Fitting a nanobody to a methyltransferase surface

How does a binder cover exposed hydrophobic side chains when charged groups sit right beside them? That is the problem at this site on a methyltransferase from the Terrabacteria group, where strands and loops mix isoleucine and leucine with acids and bases. Burying hydrocarbon is favorable, but a charge stripped of water needs a new partner.

All structures and binding outcomes here are computed, and none has been checked by experiment.

Target sequence: MNNKVCVDLIVPSVEERYNVFIPVNKKTIEIIFLLNKAINDMTDGNFLISEHLSLINADTGAIYNVDNTFLENKILNGTKLILL

Starting nanobody: QVQLQESGGGLVQAGGSLRLSCKASGIILSGNIITWYRQAPGKERELVALIDPKGSTFTVDSVKGRFTISRDNVQNTVYLEMNNLKPEDTAVYYCNAKKHGSPISYWGQGTQVTVSS

A model of the two together, with the target as the first chain:
């Protein structure tokens, strides 16, 4: 089973907000890598690819463990996230 | 040498207000994403608010409407205005400066905020 969640992603470095579908069984570090590439492409290179980003819950401010899957981090549909 | 210095913390009664300052030397804050974090005893550090290089701000939903982040580019200082404070806001507050893509970010030493009931 590869359930996906739809999340709201806030990207302060380029002042953009995206709705994204994320498979819950991938590790957060892998998701961050994929988001790096997607945002770089969508911004025509204005978002610089970086190995030093975190995902943060936009309601609570909690910083997610990158070694956990989205499922293990308990990220649900409609969760607002900050990529920073 | 980069230094960030938080100030403005203290003891305040519930419902009160404080303004925290993060003054920088050796780095220009307006070129960085500046973030206020807080950490209560026995809890993990959490993001409270940020201001990006263009001046746009974000505040986490749990403090939205009560906390406001702002920047004074002339003074090279970022502020966190905290209103209607609650005991759950009790924490050490830290400012952090990070340029997107950099492996390095800079932290202040923190300022204690204690909210009594």
């Amino acid at each position: 089973m590869n359930n996906k969640v739809c999340v709201d992603l806030i990207v302060p470095s380029v002042e953009e907000r995206y709705n994204v579908f994320i498979p819950v069984n991938k590790k957060t570090i892998e998701i961050i890598f994929l988001l790096n590439k997607a945002i770089n492409d969508m911004t025509d290179g204005n978002f610089l690819i970086s190995e030093h980003l975190s995902l943060i819950n936009a309601d609570t401010g909690a910083i997610y463990n990158v070694d956990n899957t989205f499922l293990e981090n308990k990220i649900l549909n409609g969760t607002k996230l900050i990529l920073l | 040498q980069v230094q960030l210095q938080e100030s403005g913390g203290g003891l305040v009664q519930a419902g009160g207000s404080l303004r925290l300052s993060c003054k920088a030397s050796g780095i220009i804050l307006s070129g960085n994403i500046i973030t206020w974090y807080r950490q209560a005893p026995g809890k993990e550090r959490e993001l409270v608010a940020l201001i990006d290089p263009k001046g746009s701000t974000f505040t986490v939903d749990s403090v939205k409407g009560r906390f406001t982040i702002s920047r004074d580019n002339v003074q090279n200082t970022v502020y966190l205005e905290m209103n209607n404070l609650k005991p759950e806001d009790t924490a050490v507050y830290y400012c952090n400066a990070k340029k997107h893509g950099s492996p390095i970010s800079y932290w202040g030493q923190g300022t204690q905020v204690t909210v009594s009931s």

Residues are numbered sequentially along each chain, not by an antibody scheme. The nanobody meets the target with its framework and its three binding loops, CDR1, CDR2 and CDR3. Every mutation is in the nanobody, and each variant is built on and compared with the best design so far.

1. Phe58 in CDR2 rests against target Ile10, Ala58 and Ile82. What happens when Phe58Ile trades its ring for a branched chain? Result: Predicted binding is stronger, and the mutation is kept. Ile58 touches target Ile10 and Pro12, giving up the other two partners. The smaller side chain may fit this spot more comfortably.

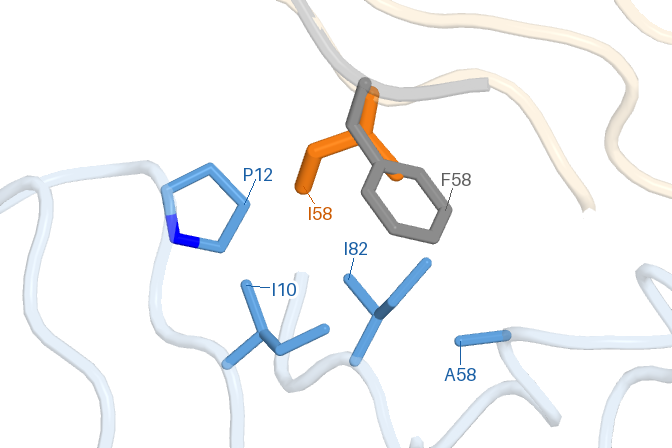
Phe58Ile, with the old side chain in gray, the new one in orange, and target Ile10, Pro12, Ala58 and Ile82 in blue. Here and below, any dashes link polar atoms that lie close in one sampled model; the text counts only contacts that most of the models share.

2. Ser102 in CDR3 only grazes target His52. Does restricting the backbone with Ser102Pro matter? Result: Predicted binding is essentially unchanged, and serine stays. Proline just brushes target Leu48, so neither side chain seems to offer much direct contact.

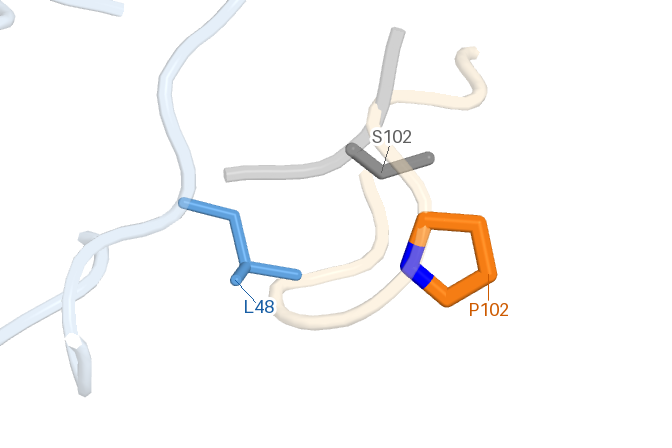
Ser102Pro near target Leu48, with the old binder laid onto the new pose.

3. Pro103 in CDR3 lies against target His52. What should we expect from Pro103Leu? Result: The mutation is expected to hurt and is dropped. Leucine still meets His52, so the contacts do not explain the loss. Proline's ring may help shape the loop.

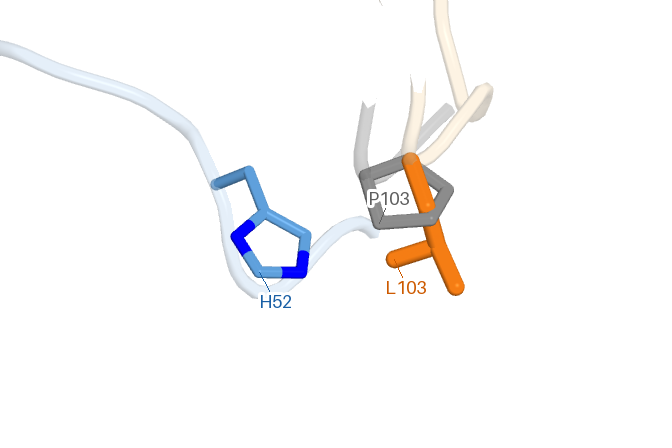
Pro103Leu beside target His52.

4. Ile58 in CDR2 touches target Ile10 and Pro12. How does Ile58Glu fare, bringing a charge to these nonpolar neighbors? Result: It is predicted to stabilize the complex and is carried forward. Glu58 keeps the Ile10 contact and forms a salt bridge with target Arg17. Its carbon stem apparently serves the hydrophobic patch while its tip pairs with the adjacent charge.

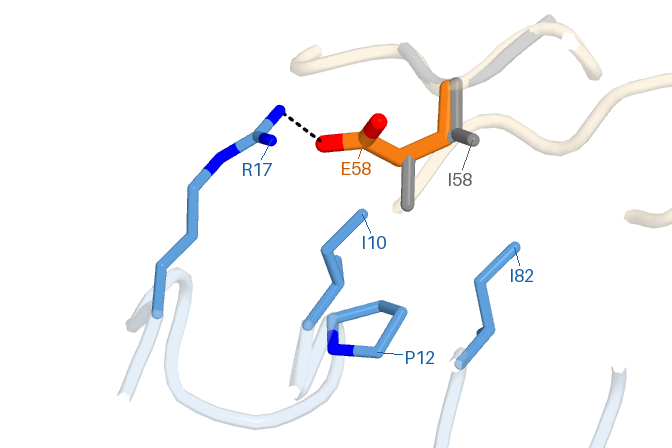
Ile58Glu among target Ile10, Pro12, Arg17 and Ile82.

5. Gly101 in CDR3 skims target Ser50 and His52. What does a long, charged side chain do in Gly101Arg? Result: Predicted binding is much weaker, so glycine remains. Arginine contacts and hydrogen-bonds to target Asn46, but binder Leu50 loses target Leu84, and binder Ser56 loses target Glu15. The local gain seems to come with a shift across the interface.

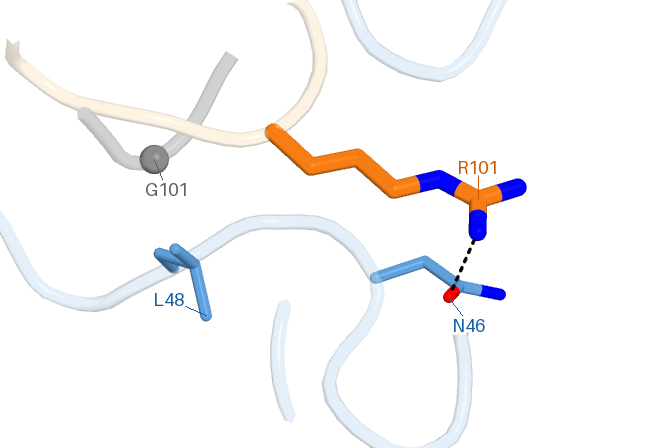
Gly101Arg near target Asn46 and Leu48, with the old binder laid onto the new pose.

6. Ser56 in CDR2 touches target Glu15 and hydrogen-bonds to it. What follows from Ser56Pro? Result: This variant is predicted to diminish binding and is set aside. Proline retains the contact but has no hydroxyl or backbone NH to donate a hydrogen bond, which probably accounts for the cost.

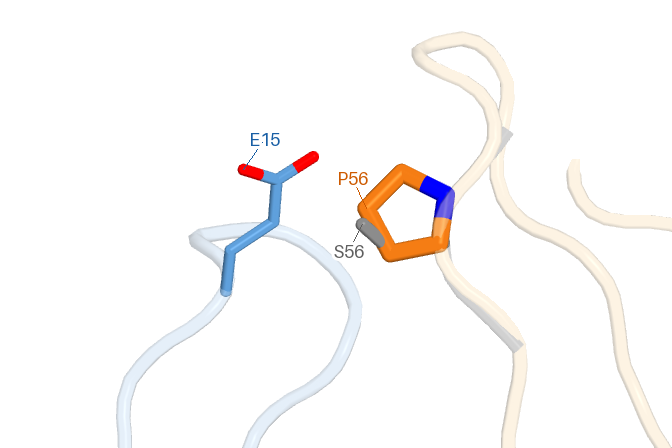
Ser56Pro beside target Glu15.

7. In CDR3, Lys98 hydrogen-bonds to the backbone of target His52 and Leu84. Nearby His100 nestles among target Ser13, Phe47, Leu48 and Leu53, bonding to the Leu48 backbone. What if Lys98Met and His100Gln come together? Result: The pair is predicted to destabilize the complex severely, and neither is kept. No reliable bound arrangement emerges, so there are no new contacts to read. Methionine cannot supply lysine's hydrogen bonds, but this variant does not separate the two mutations.

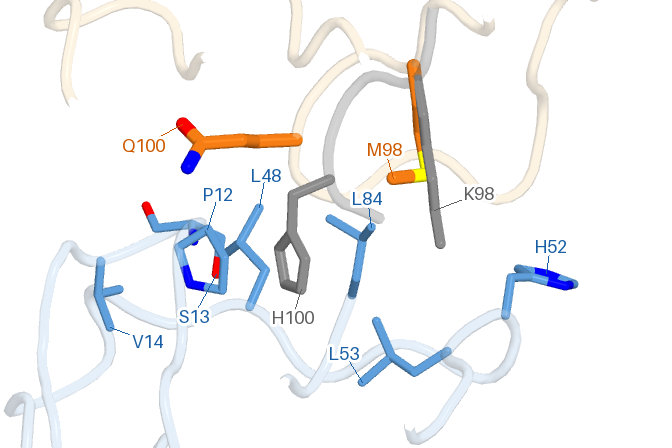
Lys98Met and His100Gln laid onto the earlier pose, near target Ser13, Leu48, His52, Leu53 and Leu84.

8. Leu50 in CDR2 sits against target Pro12 and Leu84. How does an aromatic ring compare in Leu50Phe? Result: Predicted binding is weaker, and leucine stays. The ring keeps Pro12 but exchanges Leu84 for target Ile82, while binder Ser56 loses its hold on target Glu15. The added bulk may displace that part of CDR2.

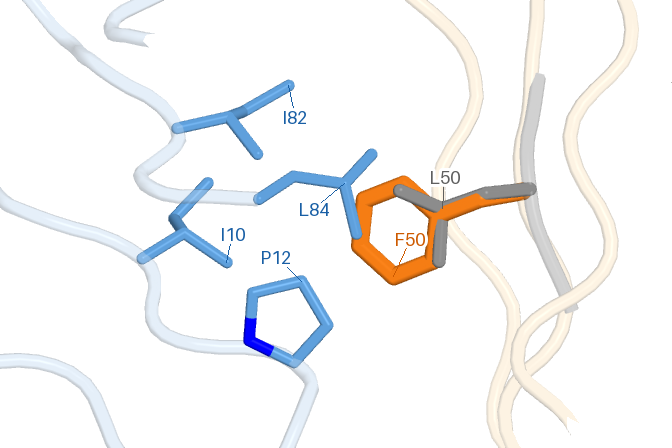
Leu50Phe among target Ile10, Pro12, Ile82 and Leu84.

9. In CDR3, Gly101 lightly touches target Ser50 and His52, and Pro103 leans on that histidine. What do Gly101Ala and Pro103Leu do jointly? Result: They are expected to hurt badly and are discarded. Ala101 grazes target Leu48, and Leu103 keeps His52. Binder Lys54 gains a salt bridge to target Glu15, but binder Ser56 and Leu50 lose target Glu15 and Leu84, respectively. Pro103Leu was already unfavorable alone on an earlier design, so alanine's share is uncertain.

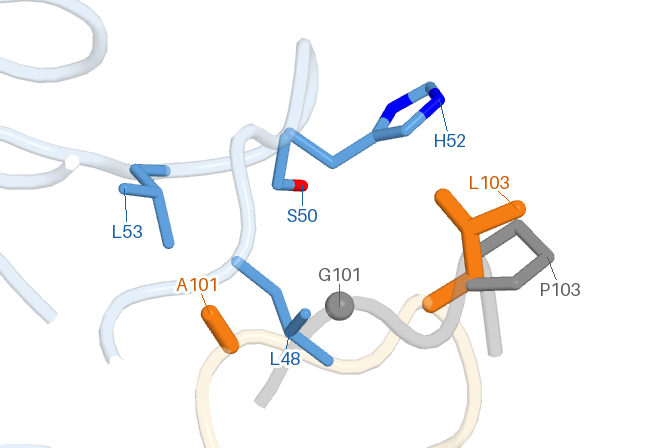
Gly101Ala and Pro103Leu near target Leu48, Ser50, His52 and Leu53.

10. Gly101 and Ser102 in CDR3 both skim target His52, and the glycine also skims target Ser50. What comes of the polar pair Gly101Asn and Ser102Asp? Result: The pair is predicted to diminish binding and is not retained. Asn101 settles against target Leu48 and Ser50, while Asp102 hardly reaches His52. Binder His100 gains a backbone hydrogen bond with Ser50, but binder Lys98 loses its bond to target Leu84. The added contacts may not repay the loss of glycine's flexibility.

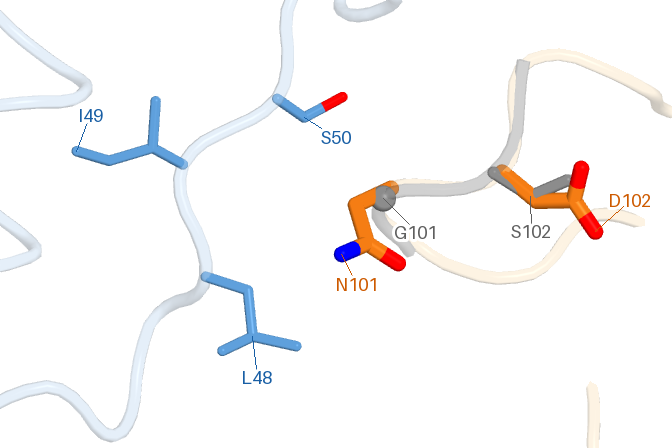
Gly101Asn and Ser102Asp near target Leu48, Ile49 and Ser50.

11. His100 in CDR3 contacts target Ser13, Phe47, Leu48 and Leu53. How does the site respond to a larger ring, His100Tyr? Result: Predicted binding is far weaker, so histidine stays. Tyrosine preserves the hydrogen bond to the Leu48 backbone and most of the packing, but loses Leu53. Binder Lys98 also loses its bond to target Leu84, suggesting that the loop moves to accommodate the ring.

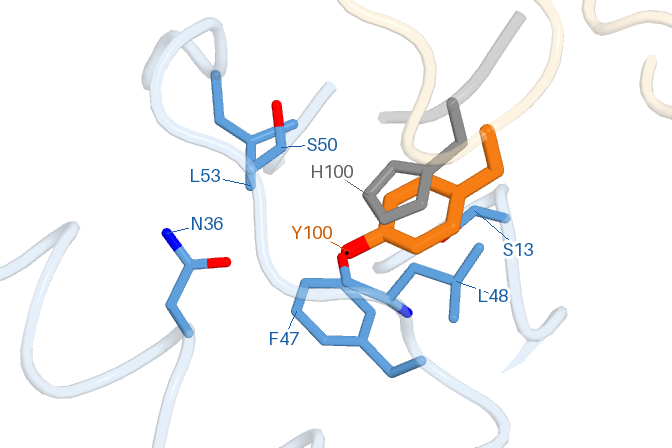
His100Tyr among target Ser13, Phe47, Leu48 and Leu53.

12. Ser102 in CDR3 makes only glancing contact with target His52. What if Ser102Gly removes its side chain? Result: The change is predicted to destabilize the complex and is left behind. The glancing contact persists, so the contacts offer no explanation. Consecutive glycines may make the loop too mobile.

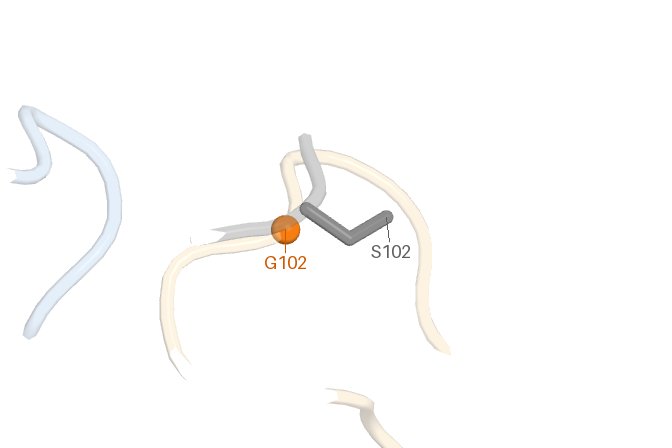
Ser102Gly, with no target residue close enough to be drawn.

13. Asp52 in CDR2 presses against target Glu15, putting two negative charges close together. What does Asp52Tyr bring? Result: It is predicted to diminish binding sharply and is rejected. Tyrosine touches target Pro12 and Glu15, but binder Leu50 and Ser56 lose their packing against target Leu84 and Glu15, respectively. Its bulk probably outweighs any relief from repulsion.

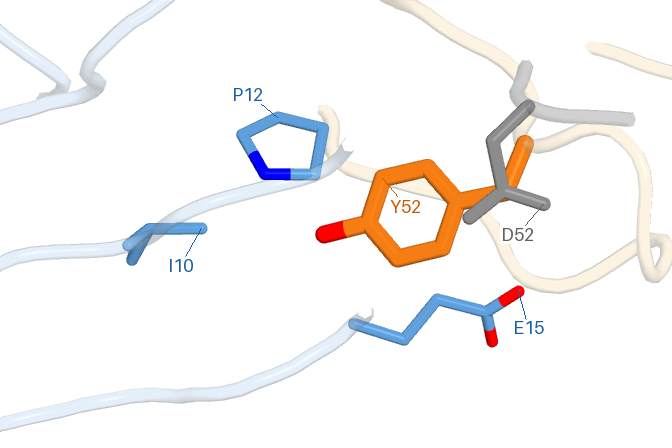
Asp52Tyr near target Ile10, Pro12 and Glu15.

14. Return to Leu50 in CDR2, against target Pro12 and Leu84. How does a flexible, unbranched chain behave in Leu50Met? Result: A large loss of binding is predicted, and leucine is retained. Methionine keeps only Pro12. Binder Glu58 gains a salt bridge with target Lys80, but binder Ser56 and Ser62 lose hydrogen bonds to target Glu15 and the Asp59 backbone, respectively. Shape seems to matter here as well as hydrophobicity.

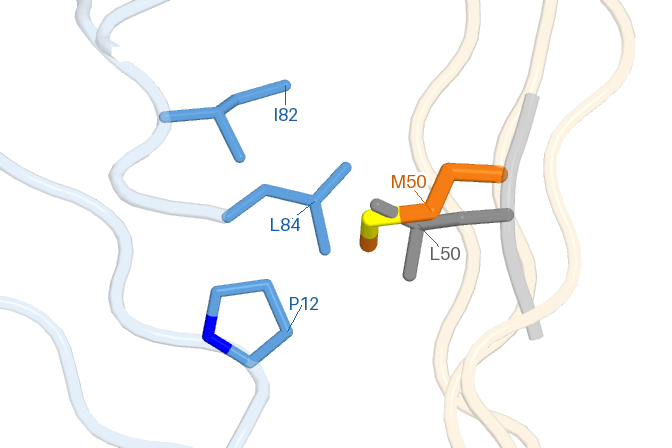
Leu50Met among target Pro12, Ile82 and Leu84.

15. What if Leu50Trp puts an indole in the same place, beside target Pro12 and Leu84? Result: Tryptophan is expected to hurt and is not adopted. It meets target Pro12 and Ile82 and leaves Leu84. CDR2 gains contacts elsewhere, but binder Ser56 parts from target Glu15 and binder Glu58 from target Ile10, as though the ring were pushing its neighbors aside.

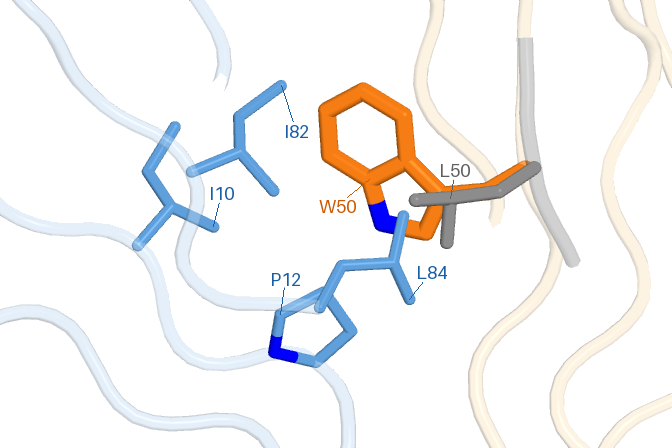
Leu50Trp among target Ile10, Pro12, Ile82 and Leu84.

16. Asp52 and Lys54 in CDR2 both touch target Glu15, one with a like charge and one with an opposite charge. What do Asp52Thr and Lys54Arg do together? Result: They are predicted to boost binding, and both are carried forward. Thr52 touches target Pro12 and Glu15 and hydrogen-bonds to the latter, while Arg54 maintains contact with Glu15. Replacing a repelling acid with a small donor is a plausible reason, though neither mutation is tested alone.

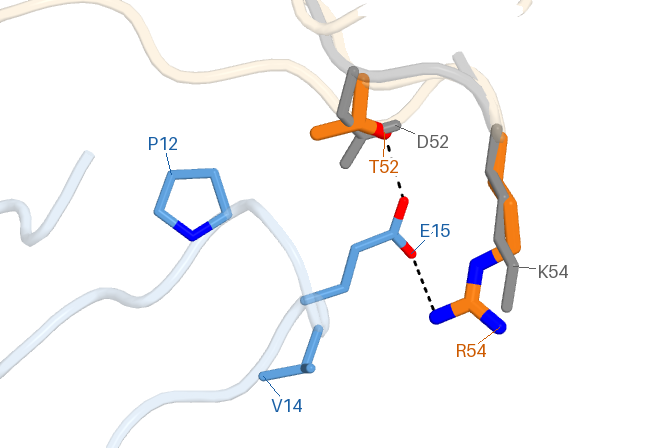
Asp52Thr and Lys54Arg near target Pro12, Val14 and Glu15.

17. In this altered CDR2, Leu50 still meets target Pro12 and Leu84. What does Leu50Phe do now? Result: Predicted binding holds about level, so leucine stays. The ring again touches target Pro12 and Ile82, and binder Glu58 loses target Ile10. This time no contact with target Glu15 is lost, which may explain why the same mutation is tolerated.

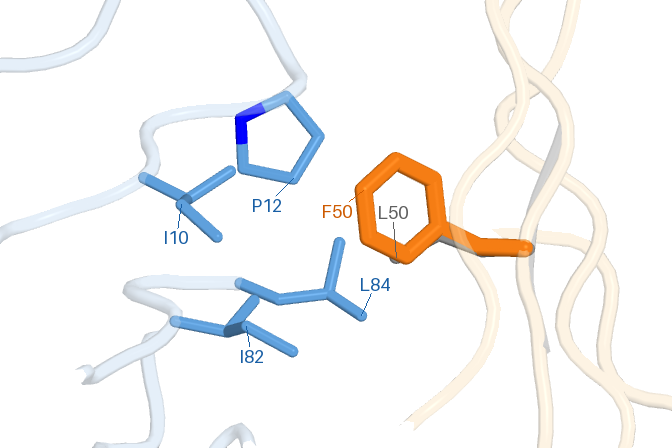
Leu50Phe near target Ile10, Pro12, Ile82 and Leu84.

18. His100 in CDR3 still lies among target Ser13, Phe47, Leu48 and Leu53. What does His100Gln do by itself? Result: Little change in binding is predicted, and histidine remains. Glutamine loses Leu53 but keeps the other partners and the hydrogen bond to the Leu48 backbone. This casts suspicion on Lys98Met in variant 7, although CDR2 has changed since then.

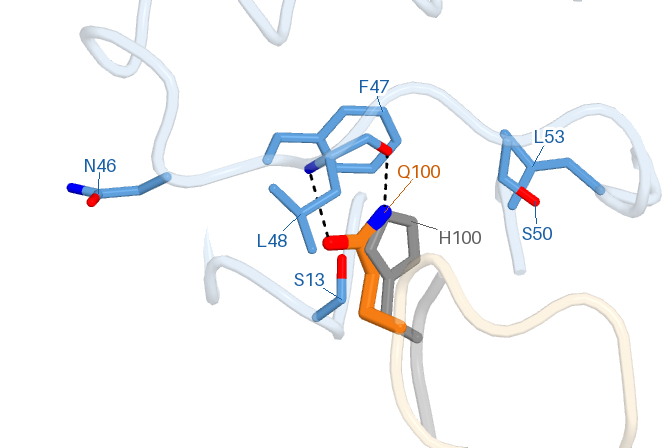
His100Gln among target Ser13, Phe47, Leu48 and Leu53.

19. Ile33 in CDR1 contacts target Ser13 and Leu84, and Ser56 in CDR2 now simply rests against target Glu15. What about the conservative pair Ile33Val and Ser56Thr? Result: Predicted binding is weaker, and both are dropped. Val33 touches target Pro12 and Leu84, Thr56 scarcely reaches Glu15, and binder Leu50 loses Leu84. Looser packing is a likely cause, but it cannot be assigned to either mutation.

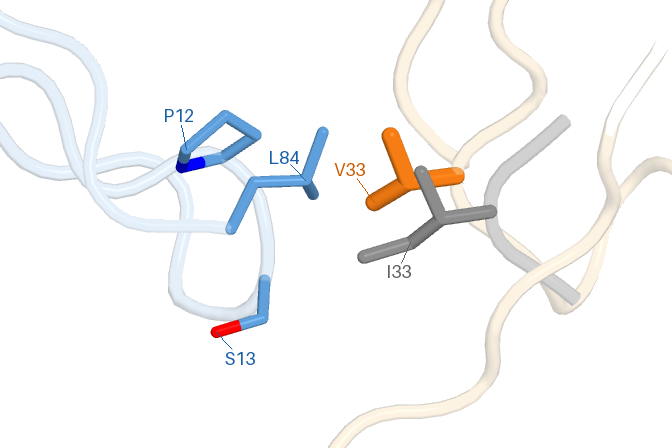
Ile33Val near target Pro12, Ser13 and Leu84.

The best design overall is variant 16, which differs from the start by Asp52Thr, Lys54Arg and Phe58Glu. Its predicted binding is much stronger than the starting nanobody's, and its interface is modelled with confidence.

Final sequence: QVQLQESGGGLVQAGGSLRLSCKASGIILSGNIITWYRQAPGKERELVALITPRGSTETVDSVKGRFTISRDNVQNTVYLEMNNLKPEDTAVYYCNAKKHGSPISYWGQGTQVTVSS

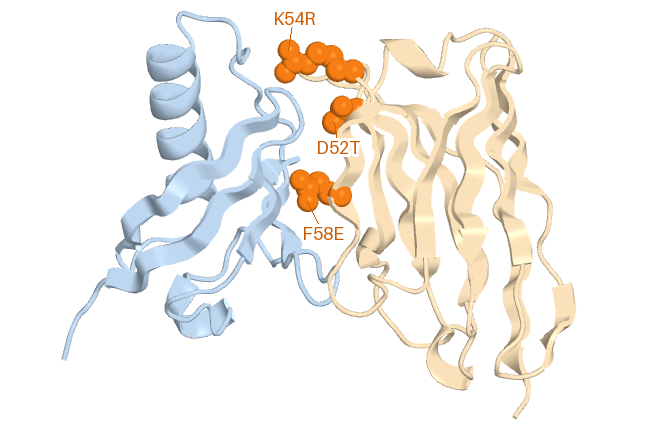
The final complex, with the target in pale blue, the binder in pale orange and the side chains that differ from the start as orange spheres.

So what does this target want from a binder? In CDR2, the predictions favor compact packing bordered by polar partners for the target's charges. Glu58 spans target Ile10 and Arg17, while Thr52, Arg54 and Ser56 gather around target Glu15. Branched hydrophobic side chains, Leu50 and CDR1's Ile33, cover target Leu84.

In CDR3, the models favor Lys98 bonding to the backbone of target His52, a medium-sized donor such as histidine or glutamine at 100 for the backbone of target Leu48, and Gly101 and Pro103, probably for loop shape. The framework also takes part, though no variant tests it: binder Leu47, Asp61 and Ser62 make backbone hydrogen bonds along the target loop from Ala58 to Gly61, and Asp61 pairs with target Lys80.

In the binder, the predictions disfavor tyrosine at 52 or 100, methionine or tryptophan at 50, proline at 56, glycine at 102, leucine at 103, and every variant tried that replaces Gly101. They also suggest judging each new contact by what it costs elsewhere, especially around target Glu15 and Leu84.